Side-chain preferences of a minibinder against a VOC family protein

A methionine projected from a strand of the target, a VOC family protein, at a site that also included a strand histidine and loops carrying both nonpolar and acidic side chains. The starting design was a helical minibinder of 81 residues. All structures, and all judgements of binding, were computed rather than measured.

Target sequence: MTEVKKIPEGFQNITPMLVVKDGLKAIEYYKKVFGAIDKGTMMMPDNKSVAHATLEIGNSKIMLSDEFPEMKSLSPESVGGTPVSLYLYVENVDKTFNLAISEGATSLDPVVDQFWGDRHGAIKDPFGHIWSIATHVKDLTREEMKKAAEEAFSKIK

Starting binder sequence: GKEDKEVKRIVANYLDKYGKEEPRASLKMFLYKLGMFIVKKYPNYDLKKLAKTIFERLKKLGIEELSLKEIEEILKIVESR

In the starting model, binder helix 1 lay along that methionine, M42, and the target residues following it up to P45. Helix 2 shared part of this stretch and extended to target F68, E70 and M71. Each round mutated the running best, initially the starting binder.

Round 1 made R81K at the binder's C terminus, where the arginine rested against target E70. The predicted verdict was neutral, and the starting design was kept. Lysine also lay against E70, suggesting that either long, positive side chain served about equally well.

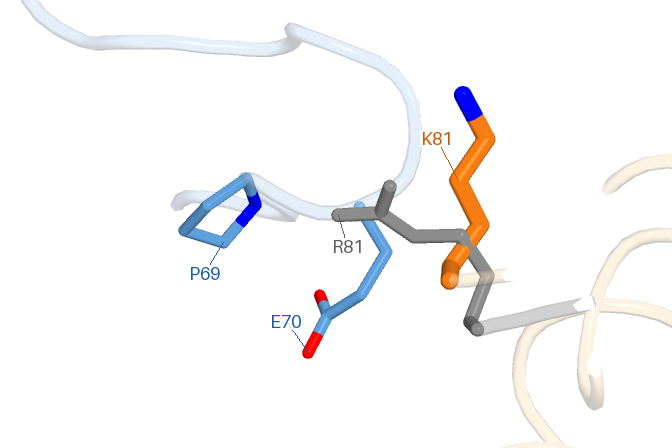
R81K near target P69 and E70, with the old side chain gray, the new one orange and target residues blue. In every panel, a dashed line is a polar contact in that particular model; the discussion ignores those that don't recur across predictions.

Round 2 introduced F30I+F37V in helix 2, where F30 touched target M42 and F37 touched target P45 and D46. The pair hurt predicted binding severely and was dropped. The variant could not be placed reliably on the target. Replacing two rings with smaller, branched side chains probably removed useful packing, although their effects could not be separated.

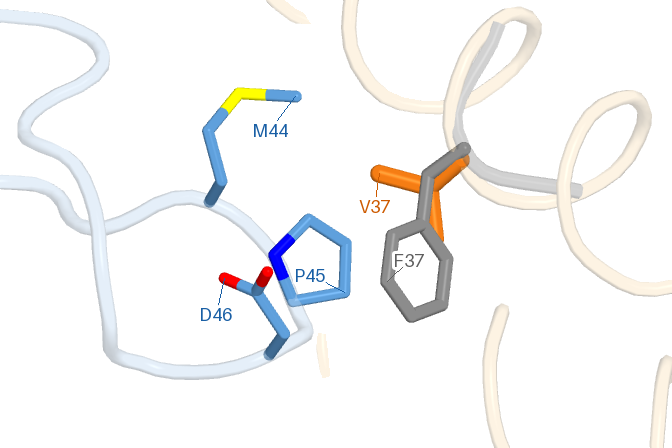
F37V near target M44, P45 and D46, with the variant laid onto the earlier design's pose.

Round 3 made K33L in helix 2. The lysine lay against target M44, A51 and F68 and formed a hydrogen bond to the A51 backbone. The variant was predicted to lose affinity and was set aside. Its binding position was uncertain, but leucine has no side-chain donor, so loss of that hydrogen bond was a plausible cause.

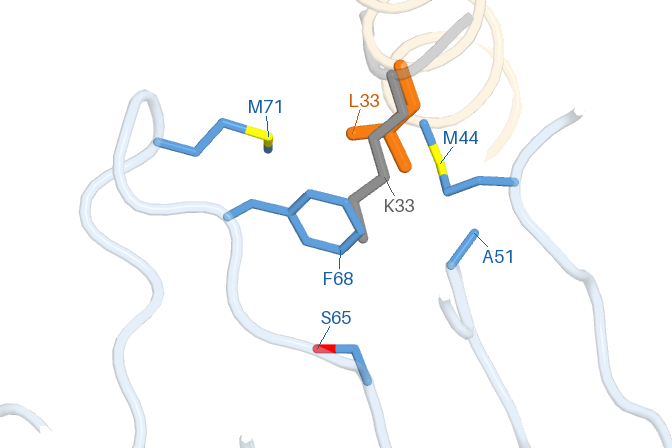
K33L among target M44, A51, S65, F68 and M71.

Round 4 combined Y18V+F37D. In helix 1, Y18 touched target M42 and hydrogen bonded to the M43 backbone, while binder F37 covered target P45 and D46. Predicted affinity came out far behind the running best, with no dependable model of the complex. Valine may have been too short to replace the tyrosine, and aspartate may have been repelled by target D46.

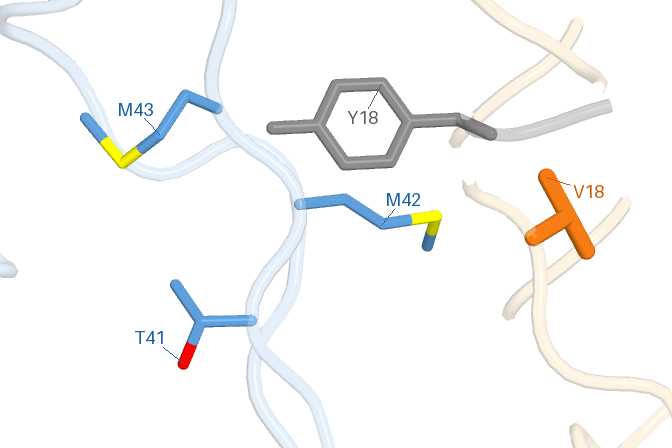
Y18V beside target T41, M42 and M43.

Round 5 made the single mutation F37E, again replacing the ring over target P45 and D46. If tested, this variant would be expected to fall far behind the running best. No convincing bound arrangement emerged. A change at position 37 was thus sufficient for a large predicted loss, probably because it removed packing on the proline and brought negative charge near the aspartate.

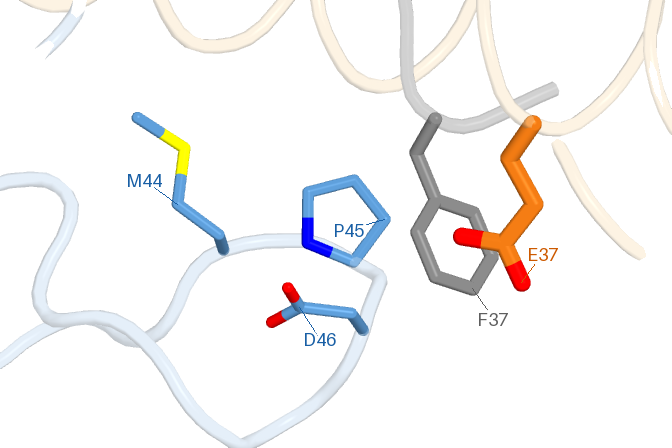
F37E beside target M44, P45 and D46.

Round 6 made M36F in helix 2, where methionine contacted target F68 and E70. With this mutation, the binder appeared to bind more tightly in the prediction, and it became the running best. Phenylalanine kept both contacts and added target M71, although binder Y32 lost touch with F68 in this model. A broad nonpolar ring likely suited the loop's aromatic and methionine side chains.

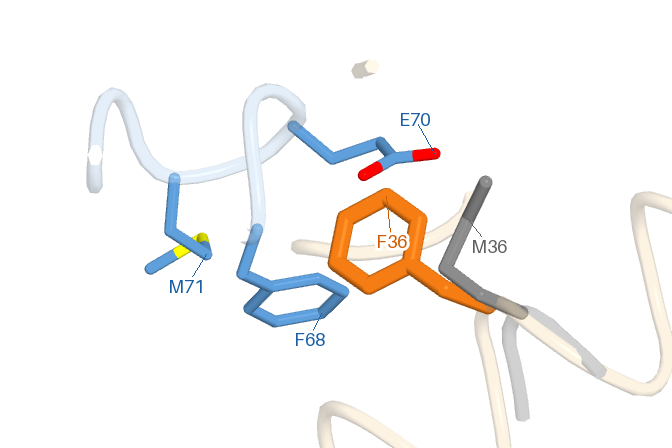
M36F beside target F68, E70 and M71.

Round 7 tried F36R, replacing the ring that now lay against target F68, E70 and M71. The computed verdict was a loss, so F36 stayed. Arginine touched F68 and formed a salt bridge with E70 but missed M71, and binder E21 lost contact with target M42. The charge pair apparently did not make up for the nonpolar packing.

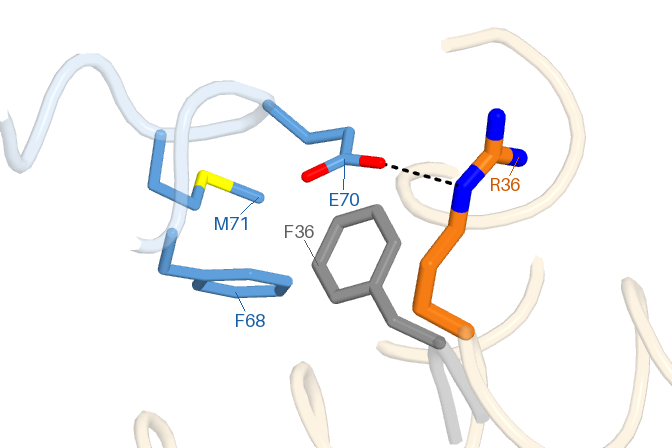
F36R beside target F68, E70 and M71.

Round 8 paired F36K+R81F, changing the same ring and a terminal arginine that only grazed target E70 and M71. The combination greatly weakened predicted binding and was discarded. No trustworthy placement was obtained. Removal of the ring at position 36 may have contributed, and a ring at the terminus did not rescue the variant.

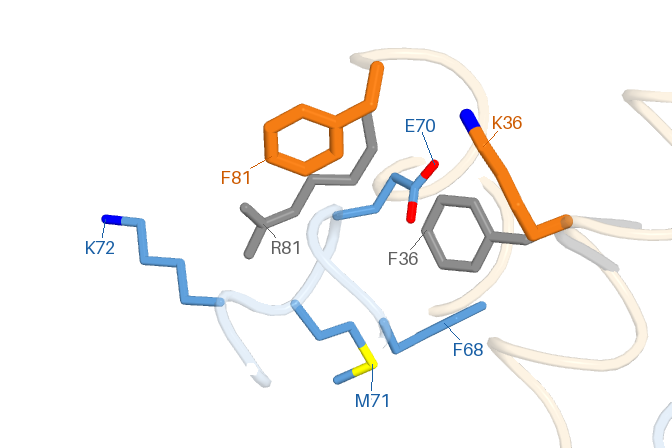
F36K+R81F near target F68, E70, M71 and K72.

Round 9 introduced E21R+F37V. E21, in the loop after binder helix 1, touched target M42, and F37 still covered target P45 and D46. The variant was predicted to lose much of its affinity and was not kept. Its contacts could not be assigned. The result resembled the other replacements of F37, though the arginine could also have contributed.

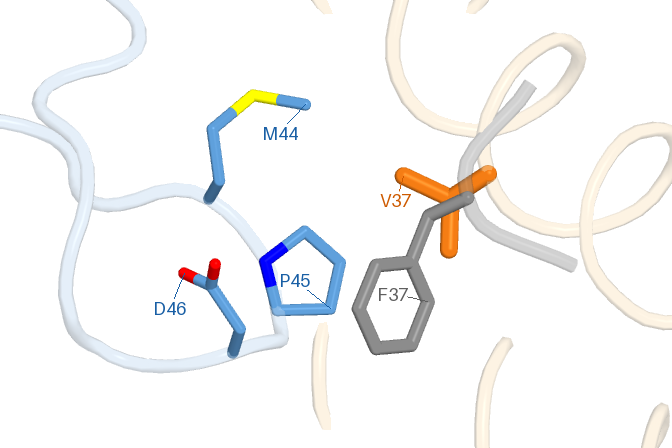
F37V beside target M44, P45 and D46.

Round 10 made K17Q+E21M. K17 in helix 1 only brushed target N47, while E21 rested on target M42. Predicted affinity came out far ahead of the running best, and both mutations were carried forward. Q17 lay against M42 and hydrogen bonded to the target M43 backbone, as binder Y14 and Y18 gave up their bonds to it. M21 contacted target M42 and H52, while binder I10 reached target P45 and binder P23 reached target P8. Fuller enclosure of M42 may have explained the gain, which could not be assigned to either mutation alone.

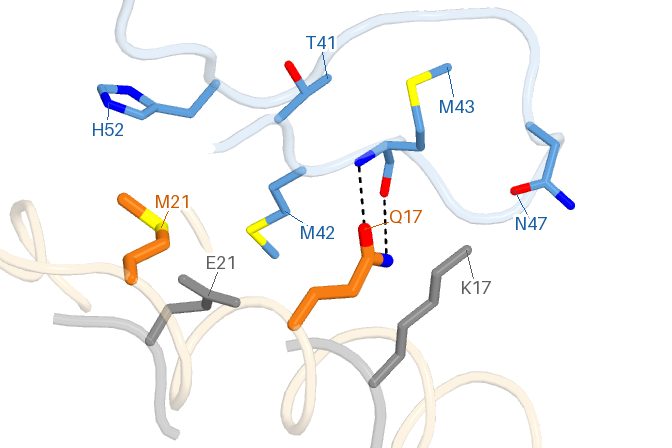
K17Q+E21M near target M42, M43, N47 and H52.

Round 11 made F36H at the helix 2 position facing target F68, E70 and M71. In a test, this variant would be expected to trail the running best, so phenylalanine was retained. Histidine touched F68 and E70 only, and binder M29 and Y32 both lost contact with target F68. A smaller, more polar ring seemed a poorer match for this patch.

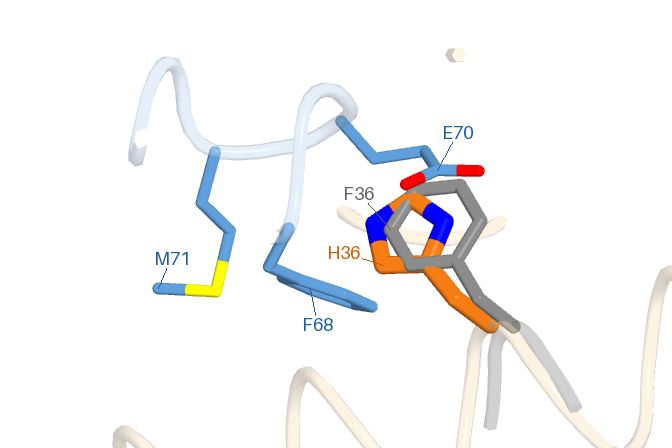
F36H beside target F68, E70 and M71.

Round 12 combined A25P+F30S. A25 in the binder loop made marginal contact with target H52, whereas F30 lay against target M42, A51 and H52. With both mutations, the binder was modelled as binding more tightly, and it became the running best. P25 settled against H52, while S30 scarcely reached M42. Binder Y14, M21 and M29 gained contacts with target M44, G40 and M71, respectively. Proline may have stiffened the loop, and the small serine may have let neighbouring residues approach the target.

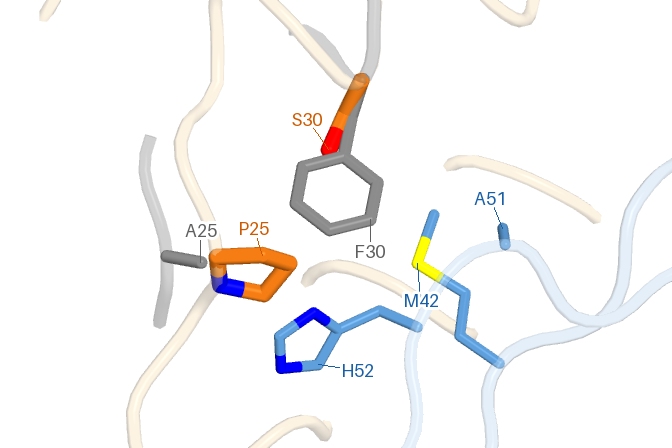
A25P+F30S near target M42, A51 and H52.

Round 13 introduced M21Q+P25K in that loop, where M21 touched target G40, M42 and H52, and P25 also touched H52. The predicted verdict was a loss, and neither mutation was kept. Q21 only skimmed M42 and H52, while K25 contacted target H52 and M63. Poorer nonpolar packing at position 21 or a more flexible loop could have been responsible.

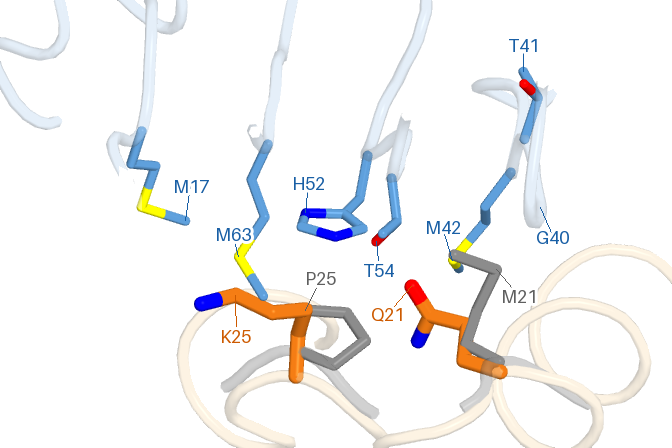
M21Q+P25K near target G40, M42, H52 and M63.

Round 14 made M21D alone, replacing the methionine that spanned target G40, M42 and H52. This hurt predicted binding, and the running best was unchanged. Aspartate retained only the G40 contact. The single mutation supported the inference that a long nonpolar side chain covered M42 and H52 better than a short, charged one.

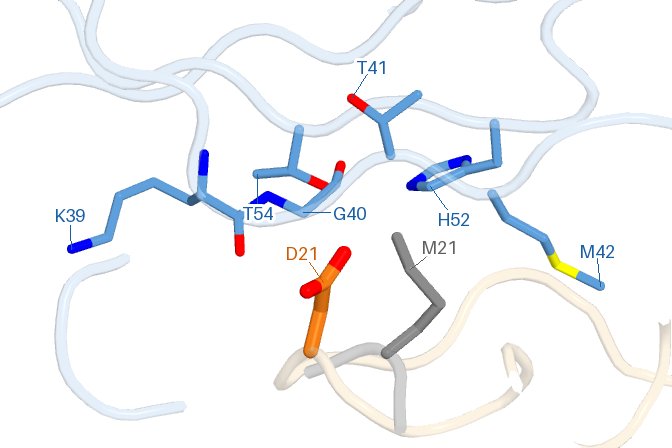
M21D near target G40, M42, H52 and T54.

Round 15 paired M21K+F36M, altering the same methionine and the ring against target F68, E70 and M71. The variant was expected to lose affinity and was dropped. K21 lay against target M42 and H52 and hydrogen bonded to H52, T54 and the G40 backbone, while M36 missed target M71. The new bonds may not have repaid the cost of partly burying a charge, but methionine had already ranked below phenylalanine at position 36 and could itself have explained the loss.

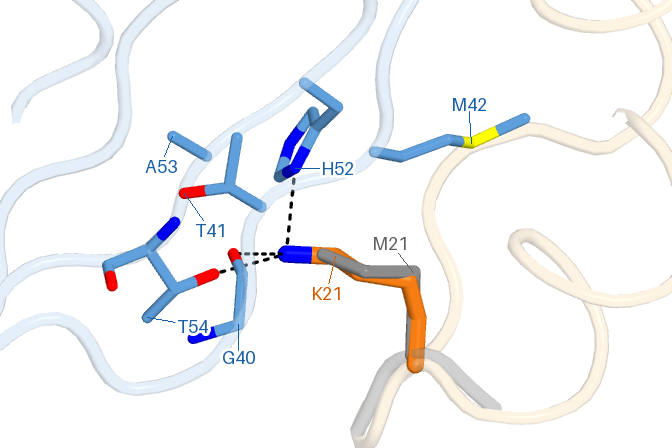
M21K near target G40, M42, H52 and T54.

Round 16 made Y32L+E65V. Y32 in helix 2 touched target F68 and M71, and binder loop residue E65 had no consistent target contact. Predicted affinity came out about even with the running best, which stayed in place. L32 kept both contacts and V65 gained none, suggesting that leucine could supply the packing at position 32. Binder F36 lost its contact with target M71, so that contact alone was unlikely to explain the preference for phenylalanine.

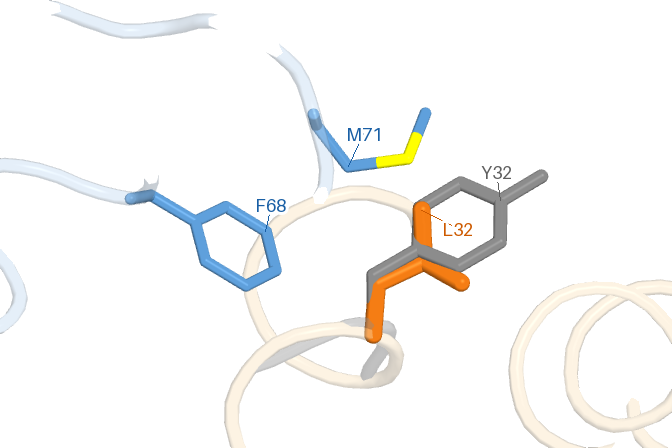
Y32L beside target F68 and M71.

Round 17 introduced S30F+K60E. S30 hardly touched target M42, and K60 in helix 3 made no stable contact with the target. If tested, the pair would be expected to come out behind the running best, and it was not adopted. The restored ring contacted target M42, A51 and H52, but binder Y14, M21 and M29 lost the contacts gained in round 12. This reversal suggested that bulk at position 30 hindered packing elsewhere. E60 remained off the interface, although an effect of its reversed charge could not be excluded.

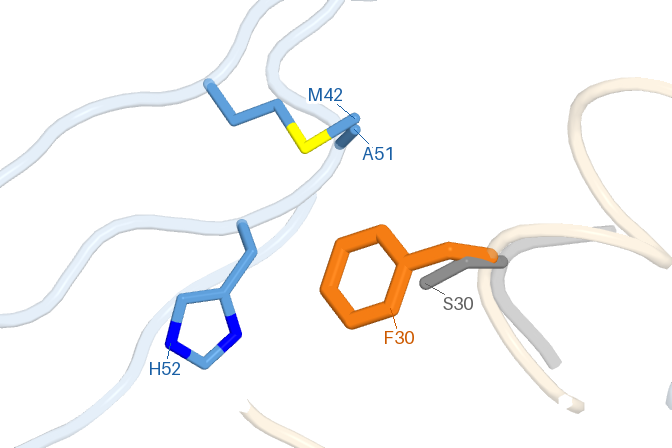
S30F beside target M42, A51 and H52.

Round 18 combined Q17M+F36I. Q17 touched target M42 and hydrogen bonded to the M43 backbone, while F36 met target F68, E70 and M71. With these mutations, the binder appeared to bind less tightly in the prediction, and both were discarded. Binder M17 lay against M42 and M43 without the hydrogen bond, I36 reached only F68 and E70, and binder M29 parted from F68. Either the missing bond or the smaller side chain at position 36 could have accounted for the result.

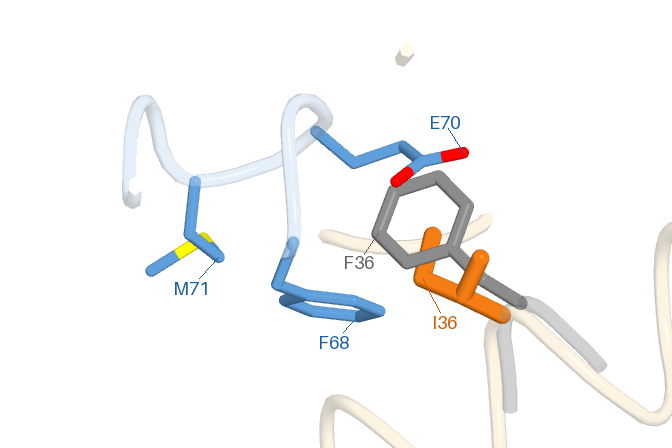
F36I beside target F68, E70 and M71.

Round 19 made Q17Y+K33R. Both original residues hydrogen bonded to the target backbone, Q17 at M43 and K33 at A51, and the lysine also lay against target M44 and F68. The computed verdict was a loss. Y17 touched target M42 and M43 without a hydrogen bond. R33 contacted target M44, A51 and F68, but bonded to target S65 and the D66 backbone instead. The original bonds may have suited the site better, although neither mutation was examined alone.

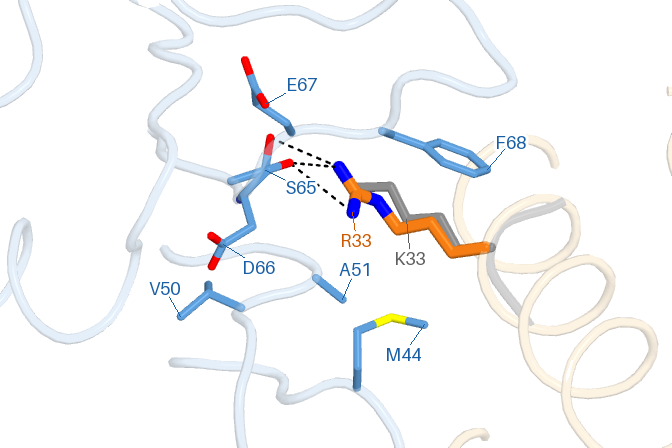
K33R near target M44, A51, S65, D66 and F68.

The best design overall came from round 12. It carried K17Q+E21M+A25P+F30S+M36F, ranked far above the start in predicted binding, and had a confidently modelled interface.

Final binder sequence: GKEDKEVKRIVANYLDQYGKMEPRPSLKMSLYKLGFFIVKKYPNYDLKKLAKTIFERLKKLGIEELSLKEIEEILKIVESR

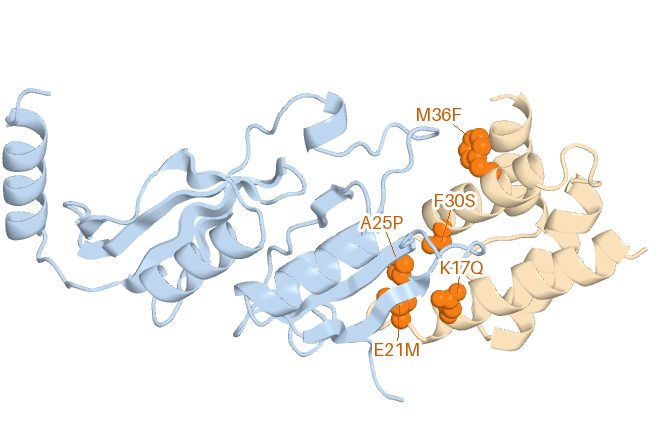
The whole final complex, with the target pale blue, the binder pale orange and side chains that differ from the start as orange spheres.

Taken together, the predictions favored nonpolar coverage of three target patches, supported by hydrogen bonds to the target backbone. Around target M42 and H52, they favored a long nonpolar residue, methionine, at binder position 21, along with the pairing of proline at 25 and a small serine at 30. Over target P45 and D46 they favored phenylalanine at 37, and against target F68, E70 and M71 they favored phenylalanine at 36, with either tyrosine or leucine at 32. Binder K33 and Q17 supplied the backbone hydrogen bonds, although position 17 was only ever changed alongside another.

The predictions disfavored an acidic residue at binder position 37, a short charged residue at 21, leucine at 33, and smaller or more polar replacements at 36. Bulk at 30 was probably also unfavorable. Variants that gained a salt bridge or extra hydrogen bonds while giving up the favored side chains still ranked lower.